Tuning an antibody against the acidic patch of a SPOR domain-containing protein

A glutamate sits near the end of a helix in our target, a SPOR domain-containing protein from Cyanobacteriota. Beyond it, the chain turns through a loop and into a strand, both carrying more negative charge. The binder facing this patch is an antibody Fv.

Target sequence: MFSPVYSLRSGDSFMVPTGLVFVRFAEGVPAESHQDAIEQAGYKINEIPPYAPHAAWVYAQSGEIADALSQLSKLEAIPDVENVEPQMLMQRSHR

Starting design: VH: QVQLVQSGAEVKKPGSSVKVSCKSSGGYLSIRLISWVRQAPGQGLDWMGGINTNEDTTAYAQKFQGRVTISADIFSNTAYMELNSLTSEDTAVYFCARLLKRTSGYSMAVWGQGTTVTVSS VL: QSALTQPPAVSGTPGQRVTISCSGSDSNVDLDGVNWYQQFPGTAPKLLIYSSNKRPSVVPDRFSGSKSGTSASLAISGLQSEDEAEYYCAASLDDSITQVFGGGTQLTVL

Predicted complex (target, then binder):
Amino acid sequence: MFSPVYSLRSGDSFMVPTGLVFVRFAEGVPAESHQDAIEQAGYKINEIPPYAPHAAWVYAQSGEIADALSQLSKLEAIPDVENVEPQMLMQRSHR
Amino acid sequence: QVQLVQSGAEVKKPGSSVKVSCKSSGGYLSIRLISWVRQAPGQGLDWMGGINTNEDTTAYAQKFQGRVTISADIFSNTAYMELNSLTSEDTAVYFCARLLKRTSGYSMAVWGQGTTVTVSS
Amino acid sequence: QSALTQPPAVSGTPGQRVTISCSGSDSNVDLDGVNWYQQFPGTAPKLLIYSSNKRPSVVPDRFSGSKSGTSASLAISGLQSEDEAEYYCAASLDDSITQVFGGGTQLTVL
């Protein structure tokens, strides 16, 4: 178990953040319509999946992973945000 | 599915305290915007209080003011509700719920499974 | 804090339409709209309607909500036996995290 916000341990592997954050809005709310709010929160849209127009992958304007993780509450303050989930990659510890 | 999971049932004596935890399971779900609601047997939903870390605010219902403390530990991504000076009238199921901001006001979109607290001598 | 007023019970027969009323004030229902929660015995409440008239995608479209001023209504069309539950209206107070609940309405399907 690590104390740093962006490193978590789970069994014989651990989770490493990529700096991308998945923002899902309420069904029927295009993520594009909230682009200005996302930018005011200190993020930029990386991608809006074609299968989920109400969601966006975003990253911190600074490019820093620590900023992406420390400012999640600013994304949650945007109206109709259903979930904010940092992208985590599972890395196995060496045996 | 990402969900909120609460700590297990507790049996308490009058005058003691209880601390209930609430955290995400099955993925990441922020606990920075959390509401606590209780329900005594056969009764309705009773809002206790909530926390909004965006605005560094905590709000409490007047009937619990001074007995309840709501907090969050961002390192463990866990929210807590502590209720002191328990009486038999505090026997209830205690729920955490994630608050979501709407254009105006908030809604409680994701709820924990509930924690039964029984206060008996 | 002002309480929201709901009827304590309503009933209907399968296939019918029922409504559940919720009465509040300028500082809650009128300002912040209303949320509706469905609760089956022994389970946690579930968000049914938010922002007065919006429905999560998992909720069947026979559930609908409306608001006029300080009053709100939940409508259930095509009533089914599995709709038998307790229904709560709730609202925020003054655009804050503070929540106020109605007393709940027991829906019985005859």

Numbering is sequential along each chain. That glutamate is target E76, followed by D80 in the loop and E82 and E85 in the strand. All structures and binding changes here are computer predictions, with nothing measured in a lab. Each round makes a change to the reference, the best design so far, beginning with the starting design.

Problem: Heavy-chain Y28, in CDR-H1, rests against V84, E85 and P86 on the target's strand. What does the larger ring of Y28W do?

Solution: It is predicted to weaken binding greatly, and no reliable bound structure emerges. Tryptophan may fit poorly here, though that is only a guess.

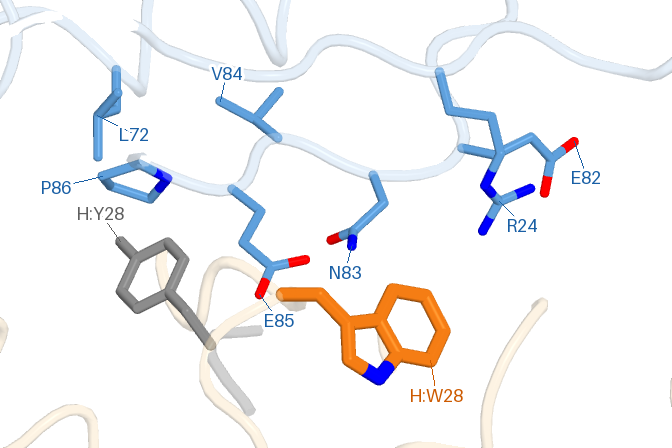
Heavy-chain Y28W laid onto the reference pose near target V84, E85 and P86, with the old side chain gray, the new one orange and target residues blue. These views use one predicted model apiece and draw its polar contacts as dashes; the text counts only contacts that most of the models share.

Problem: Heavy-chain Y28F keeps the ring that lies along V84, E85 and P86 and removes its hydroxyl. How does it fare?

Solution: The modelled interface deteriorates sharply, leaving the binder's placement uncertain. With both alternative rings losing, the position seems to prefer tyrosine specifically. Its polar tip may suit these acidic surroundings, but the reference shows no hydrogen bond from it.

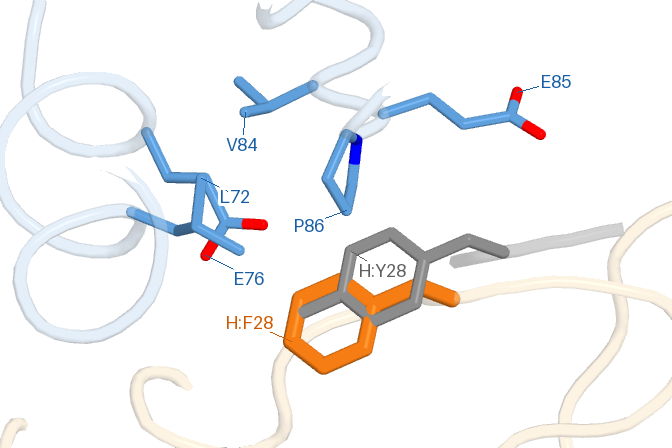
Heavy-chain Y28F with target V84, E85 and P86.

Problem: Light-chain S57, in CDR-L2, leans on target loop residue E27. What happens when S57R puts a positive charge there?

Solution: The predicted effect is strongly negative, with no dependable pose. Arginine can pair with glutamate, but only at a suitable distance and angle, and it may be too long for a spot serine already reaches.

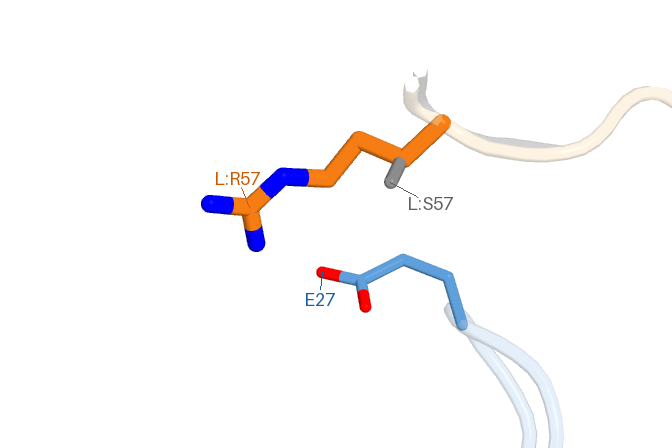
Heavy and light chains aside, light-chain S57R is laid onto the reference pose beside target E27.

Problem: Heavy-chain K101, in CDR-H3, forms a backbone-to-backbone hydrogen bond with target D80. Does K101S make a difference?

Solution: It is predicted to destabilize the complex severely, and the binding arrangement becomes unclear. Serine has the same backbone groups, so the bond alone cannot explain this. Lysine may contribute through its charge or by shaping the loop.

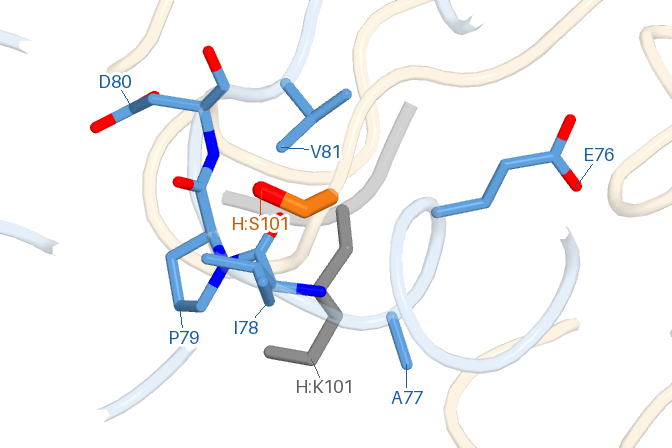
Heavy-chain K101S laid onto the reference pose near target P79, D80 and V81.

Problem: Light-chain Y50, a framework residue, only grazes target A26, D80 and E82. What follows from Y50M, which swaps its ring for a flexible chain?

Solution: The change is predicted to diminish binding drastically, and no trustworthy pose remains. Such faint contacts do not account for that. Tyrosine here often supports CDR-H3, so an indirect role is plausible.

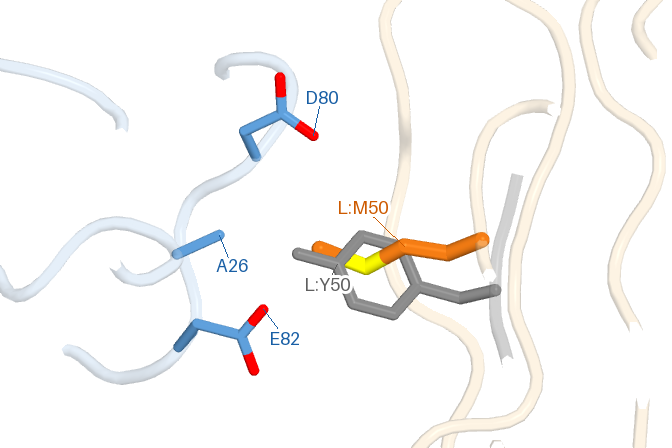
Light-chain Y50M with target A26, D80 and E82.

Problem: Heavy-chain L100, in CDR-H3, sits against target E82. What comes of L100I, which moves the side chain's branch closer to the backbone?

Solution: It is predicted to strengthen binding greatly, and this design becomes the reference. I100 still sits against E82, so no new partner explains the gain. Isoleucine restricts the backbone more than leucine does, and may steady the stretch that presents heavy-chain K101 and R102 to the acidic patch.

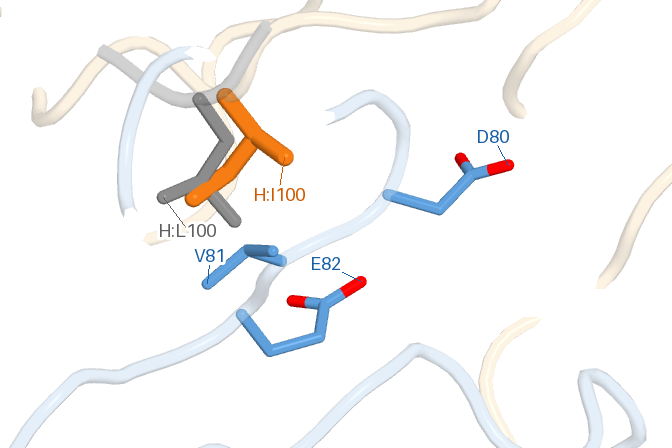
Heavy-chain L100I with target D80, V81 and E82.

Problem: With I100 beside it, heavy-chain K101 still bonds to target D80 through its backbone. How does the bulky aromatic of K101W do?

Solution: The modelled interface deteriorates badly, with no settled pose. Serine and tryptophan differ greatly in size, but both remove a long, positively charged side chain. That suggests lysine's charge matters here even without a salt bridge.

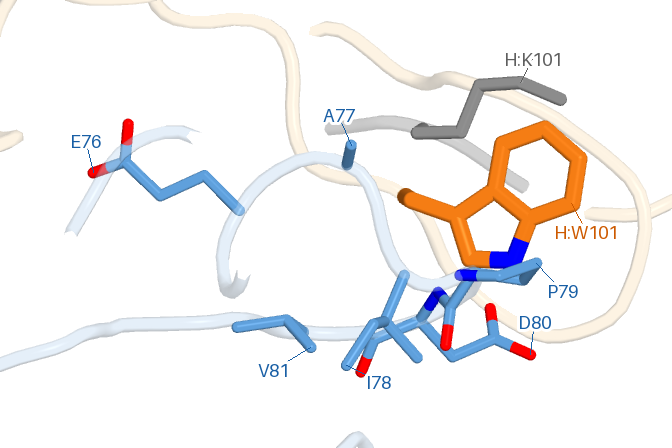
Heavy-chain K101W laid onto the reference pose near target P79, D80 and V81.

Problem: Heavy-chain S30, in CDR-H1, hydrogen bonds to target E76. What does S30K, offering lysine to that glutamate, bring?

Solution: It is predicted to weaken binding. K30 bonds instead to target N83 and the backbone of V84. Meanwhile, heavy-chain Y28 loses touch with V84, and heavy-chain R98 loses its salt bridge to E76. Lysine seems to overshoot the partner that serine fits.

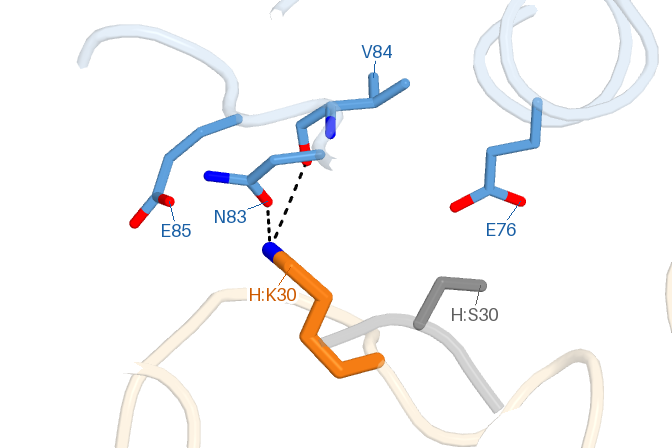
Heavy-chain S30K with target E76, N83 and V84.

Problem: Heavy-chain L29, also in CDR-H1, just brushes target N83. What is the effect of making it long and charged with L29R?

Solution: The predicted effect is negative. R29 finds no lasting partner on the target, and the salt bridge from heavy-chain R98 to E76 disappears. This position often points inward to anchor CDR-H1, so a charge may unsettle the loop.

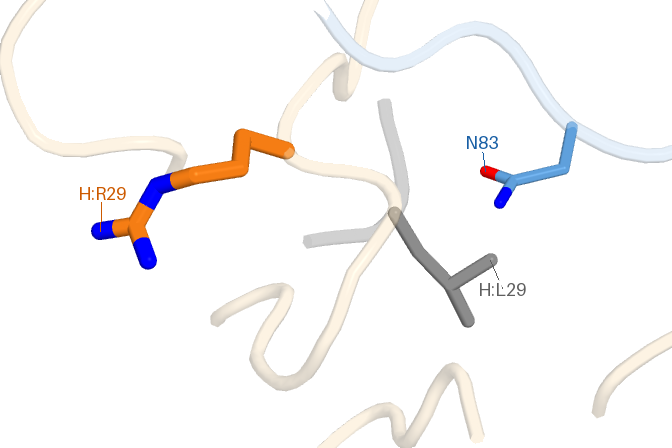
Heavy-chain L29R with target N83.

Problem: Heavy-chain R98, at the base of CDR-H3, forms a salt bridge with target E76 and a hydrogen bond to the backbone of E82. How does hydrophobic R98L compare?

Solution: It is predicted to destabilize the complex profoundly, and the binder has no convincing placement. Leucine's side chain can make neither interaction, so the design probably loses a tie between the target's helix and strand.

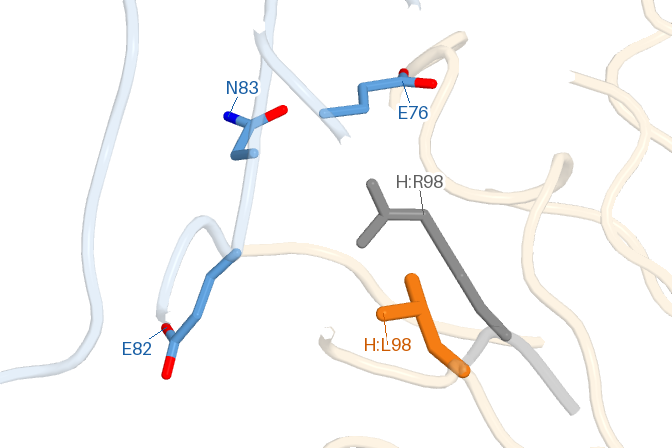
Heavy-chain R98L with target E76, E82 and N83.

Problem: Heavy-chain N54, in CDR-H2, touches S73 on the target's helix and hydrogen bonds to its backbone. What does the shorter N54S do?

Solution: It is predicted to boost binding, and joins L100I in the reference. S54 stays against S73 without the hydrogen bond. The smaller residue may let the helix settle more comfortably, and a bond that competes with water can be worth little.

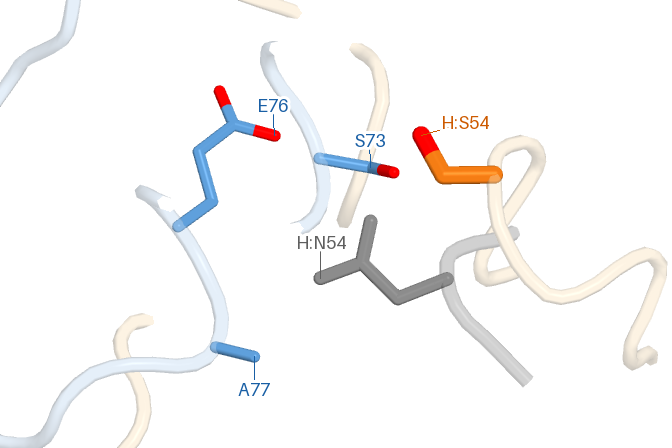
Heavy-chain N54S with target S73, E76 and A77.

Problem: Light-chain S57 now makes only glancing contact with target E27. What about S57N, a slightly longer, neutral side chain?

Solution: Predicted binding is essentially unchanged, so the reference keeps serine. N57 lies against E27 and hydrogen bonds to it, perhaps merely replacing water. Given the arginine result, this spot seems to tolerate compact polar residues better than a long charged one.

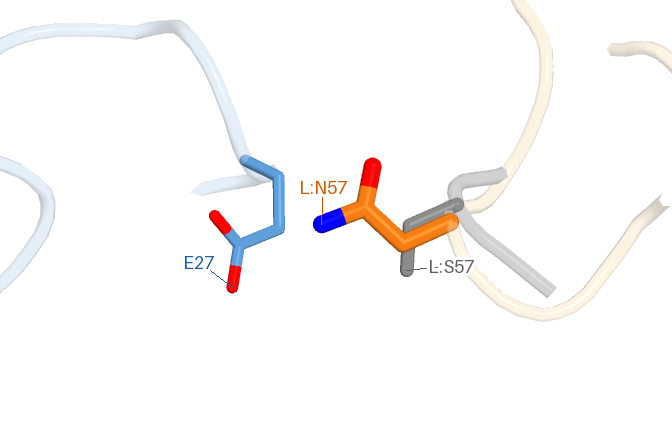
Light-chain S57N with target E27.

Problem: Heavy-chain S30 still hydrogen bonds to target E76. How does S30K behave now that the reference carries N54S?

Solution: It is predicted to diminish binding steeply. K30 holds no consistent target contact. Heavy-chain Y28 gains contact with P86 but loses a backbone hydrogen bond to N83, and the R98 salt bridge to E76 breaks again. In both backgrounds, lysine appears to disrupt the network around E76.

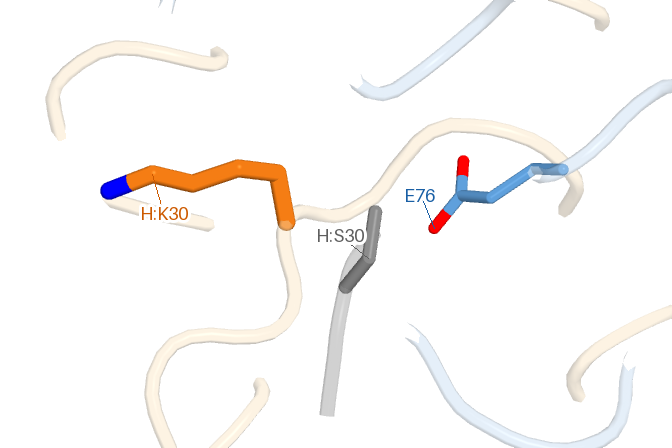
Heavy-chain S30K with target E76.

Problem: Heavy-chain T103, in CDR-H3, skims target P79 and D80. What happens when T103A trims it to a methyl group?

Solution: The modelled interface deteriorates dramatically, and no pose can be trusted. Those light contacts offer little explanation. Threonine's branch or hydroxyl may help hold the loop in shape.

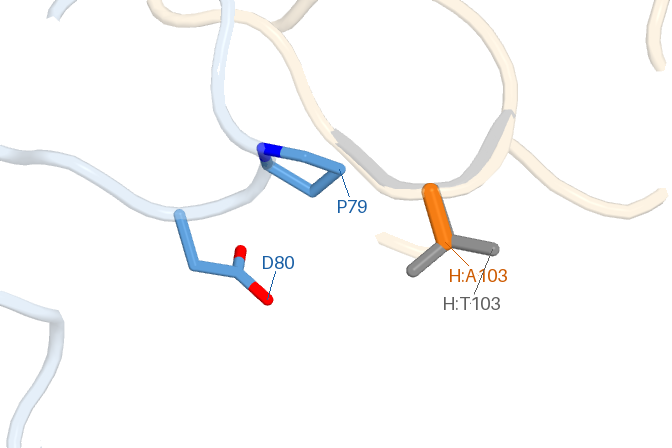
Heavy-chain T103A laid onto the reference pose near target P79 and D80.

Problem: Heavy-chain L29 remains at the fringe of target N83. How does L29R fare alongside N54S?

Solution: The predicted effect is heavily negative. R29 again has no stable target contact, heavy-chain R98 loses its bridge to E76, and Y28 loses its backbone bond to N83. Repeated damage to other residues' contacts fits a structural role for leucine.

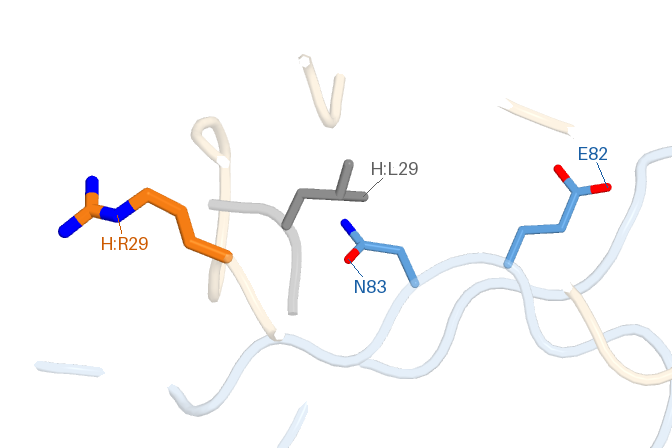
Heavy-chain L29R with target E82 and N83.

Problem: Heavy-chain S104, in CDR-H3, has no persistent contact with the target. What does constraining its backbone with S104P do?

Solution: It is predicted to weaken binding severely, leaving the pose unresolved. Proline removes a backbone hydrogen bond donor and limits the available angles, which may exclude the shape this loop needs.

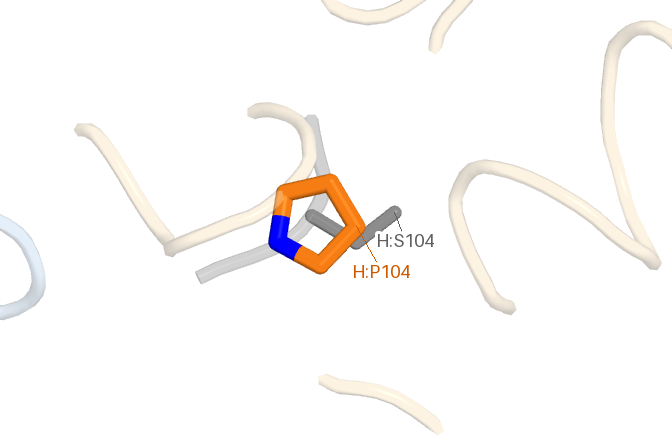
Heavy-chain S104P laid onto the reference pose, with no target residue close enough to draw.

The best design overall carries heavy-chain L100I and N54S. It is predicted to bind far more strongly than the starting design, though confidence in its modelled interface is only moderate.

Final design: VH: QVQLVQSGAEVKKPGSSVKVSCKSSGGYLSIRLISWVRQAPGQGLDWMGGINTSEDTTAYAQKFQGRVTISADIFSNTAYMELNSLTSEDTAVYFCARLIKRTSGYSMAVWGQGTTVTVSS VL: QSALTQPPAVSGTPGQRVTISCSGSDSNVDLDGVNWYQQFPGTAPKLLIYSSNKRPSVVPDRFSGSKSGTSASLAISGLQSEDEAEYYCAASLDDSITQVFGGGTQLTVL

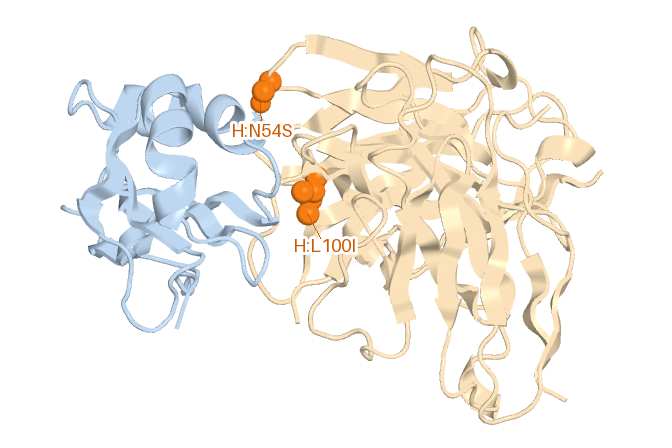
The whole final complex, with the target pale blue, the binder pale orange and the side chains that differ from the start as orange spheres.

So what does this target want? The predictions favor well-placed positive charge around E76, D80 and E82. In the final model, heavy-chain R98 pairs with E76 and bonds to the backbone of E82, while R102 forms salt bridges with D80 and E82. Heavy-chain R32 also pairs with E76 and rests along L72 and S73, although neither R32 nor R102 is tested by a change. Lysine is favored at heavy-chain 101, whose backbone meets that of D80.

Around these charges, the predictions favor particular shapes in the heavy chain: isoleucine at 100 against E82, small serines at 30 for E76 and at 54 for S73, and tyrosine at 28 beside N83 and E85. Light-chain 57 accepts serine or asparagine.

They disfavor adding positive charge simply because the target is acidic, as at heavy-chain 29 and 30 or light-chain 57. They also argue against treating residues with little target contact as free to change: heavy-chain L29, T103 and S104 and light-chain Y50 all outperform the replacements tried, possibly because they hold the binding loops in position.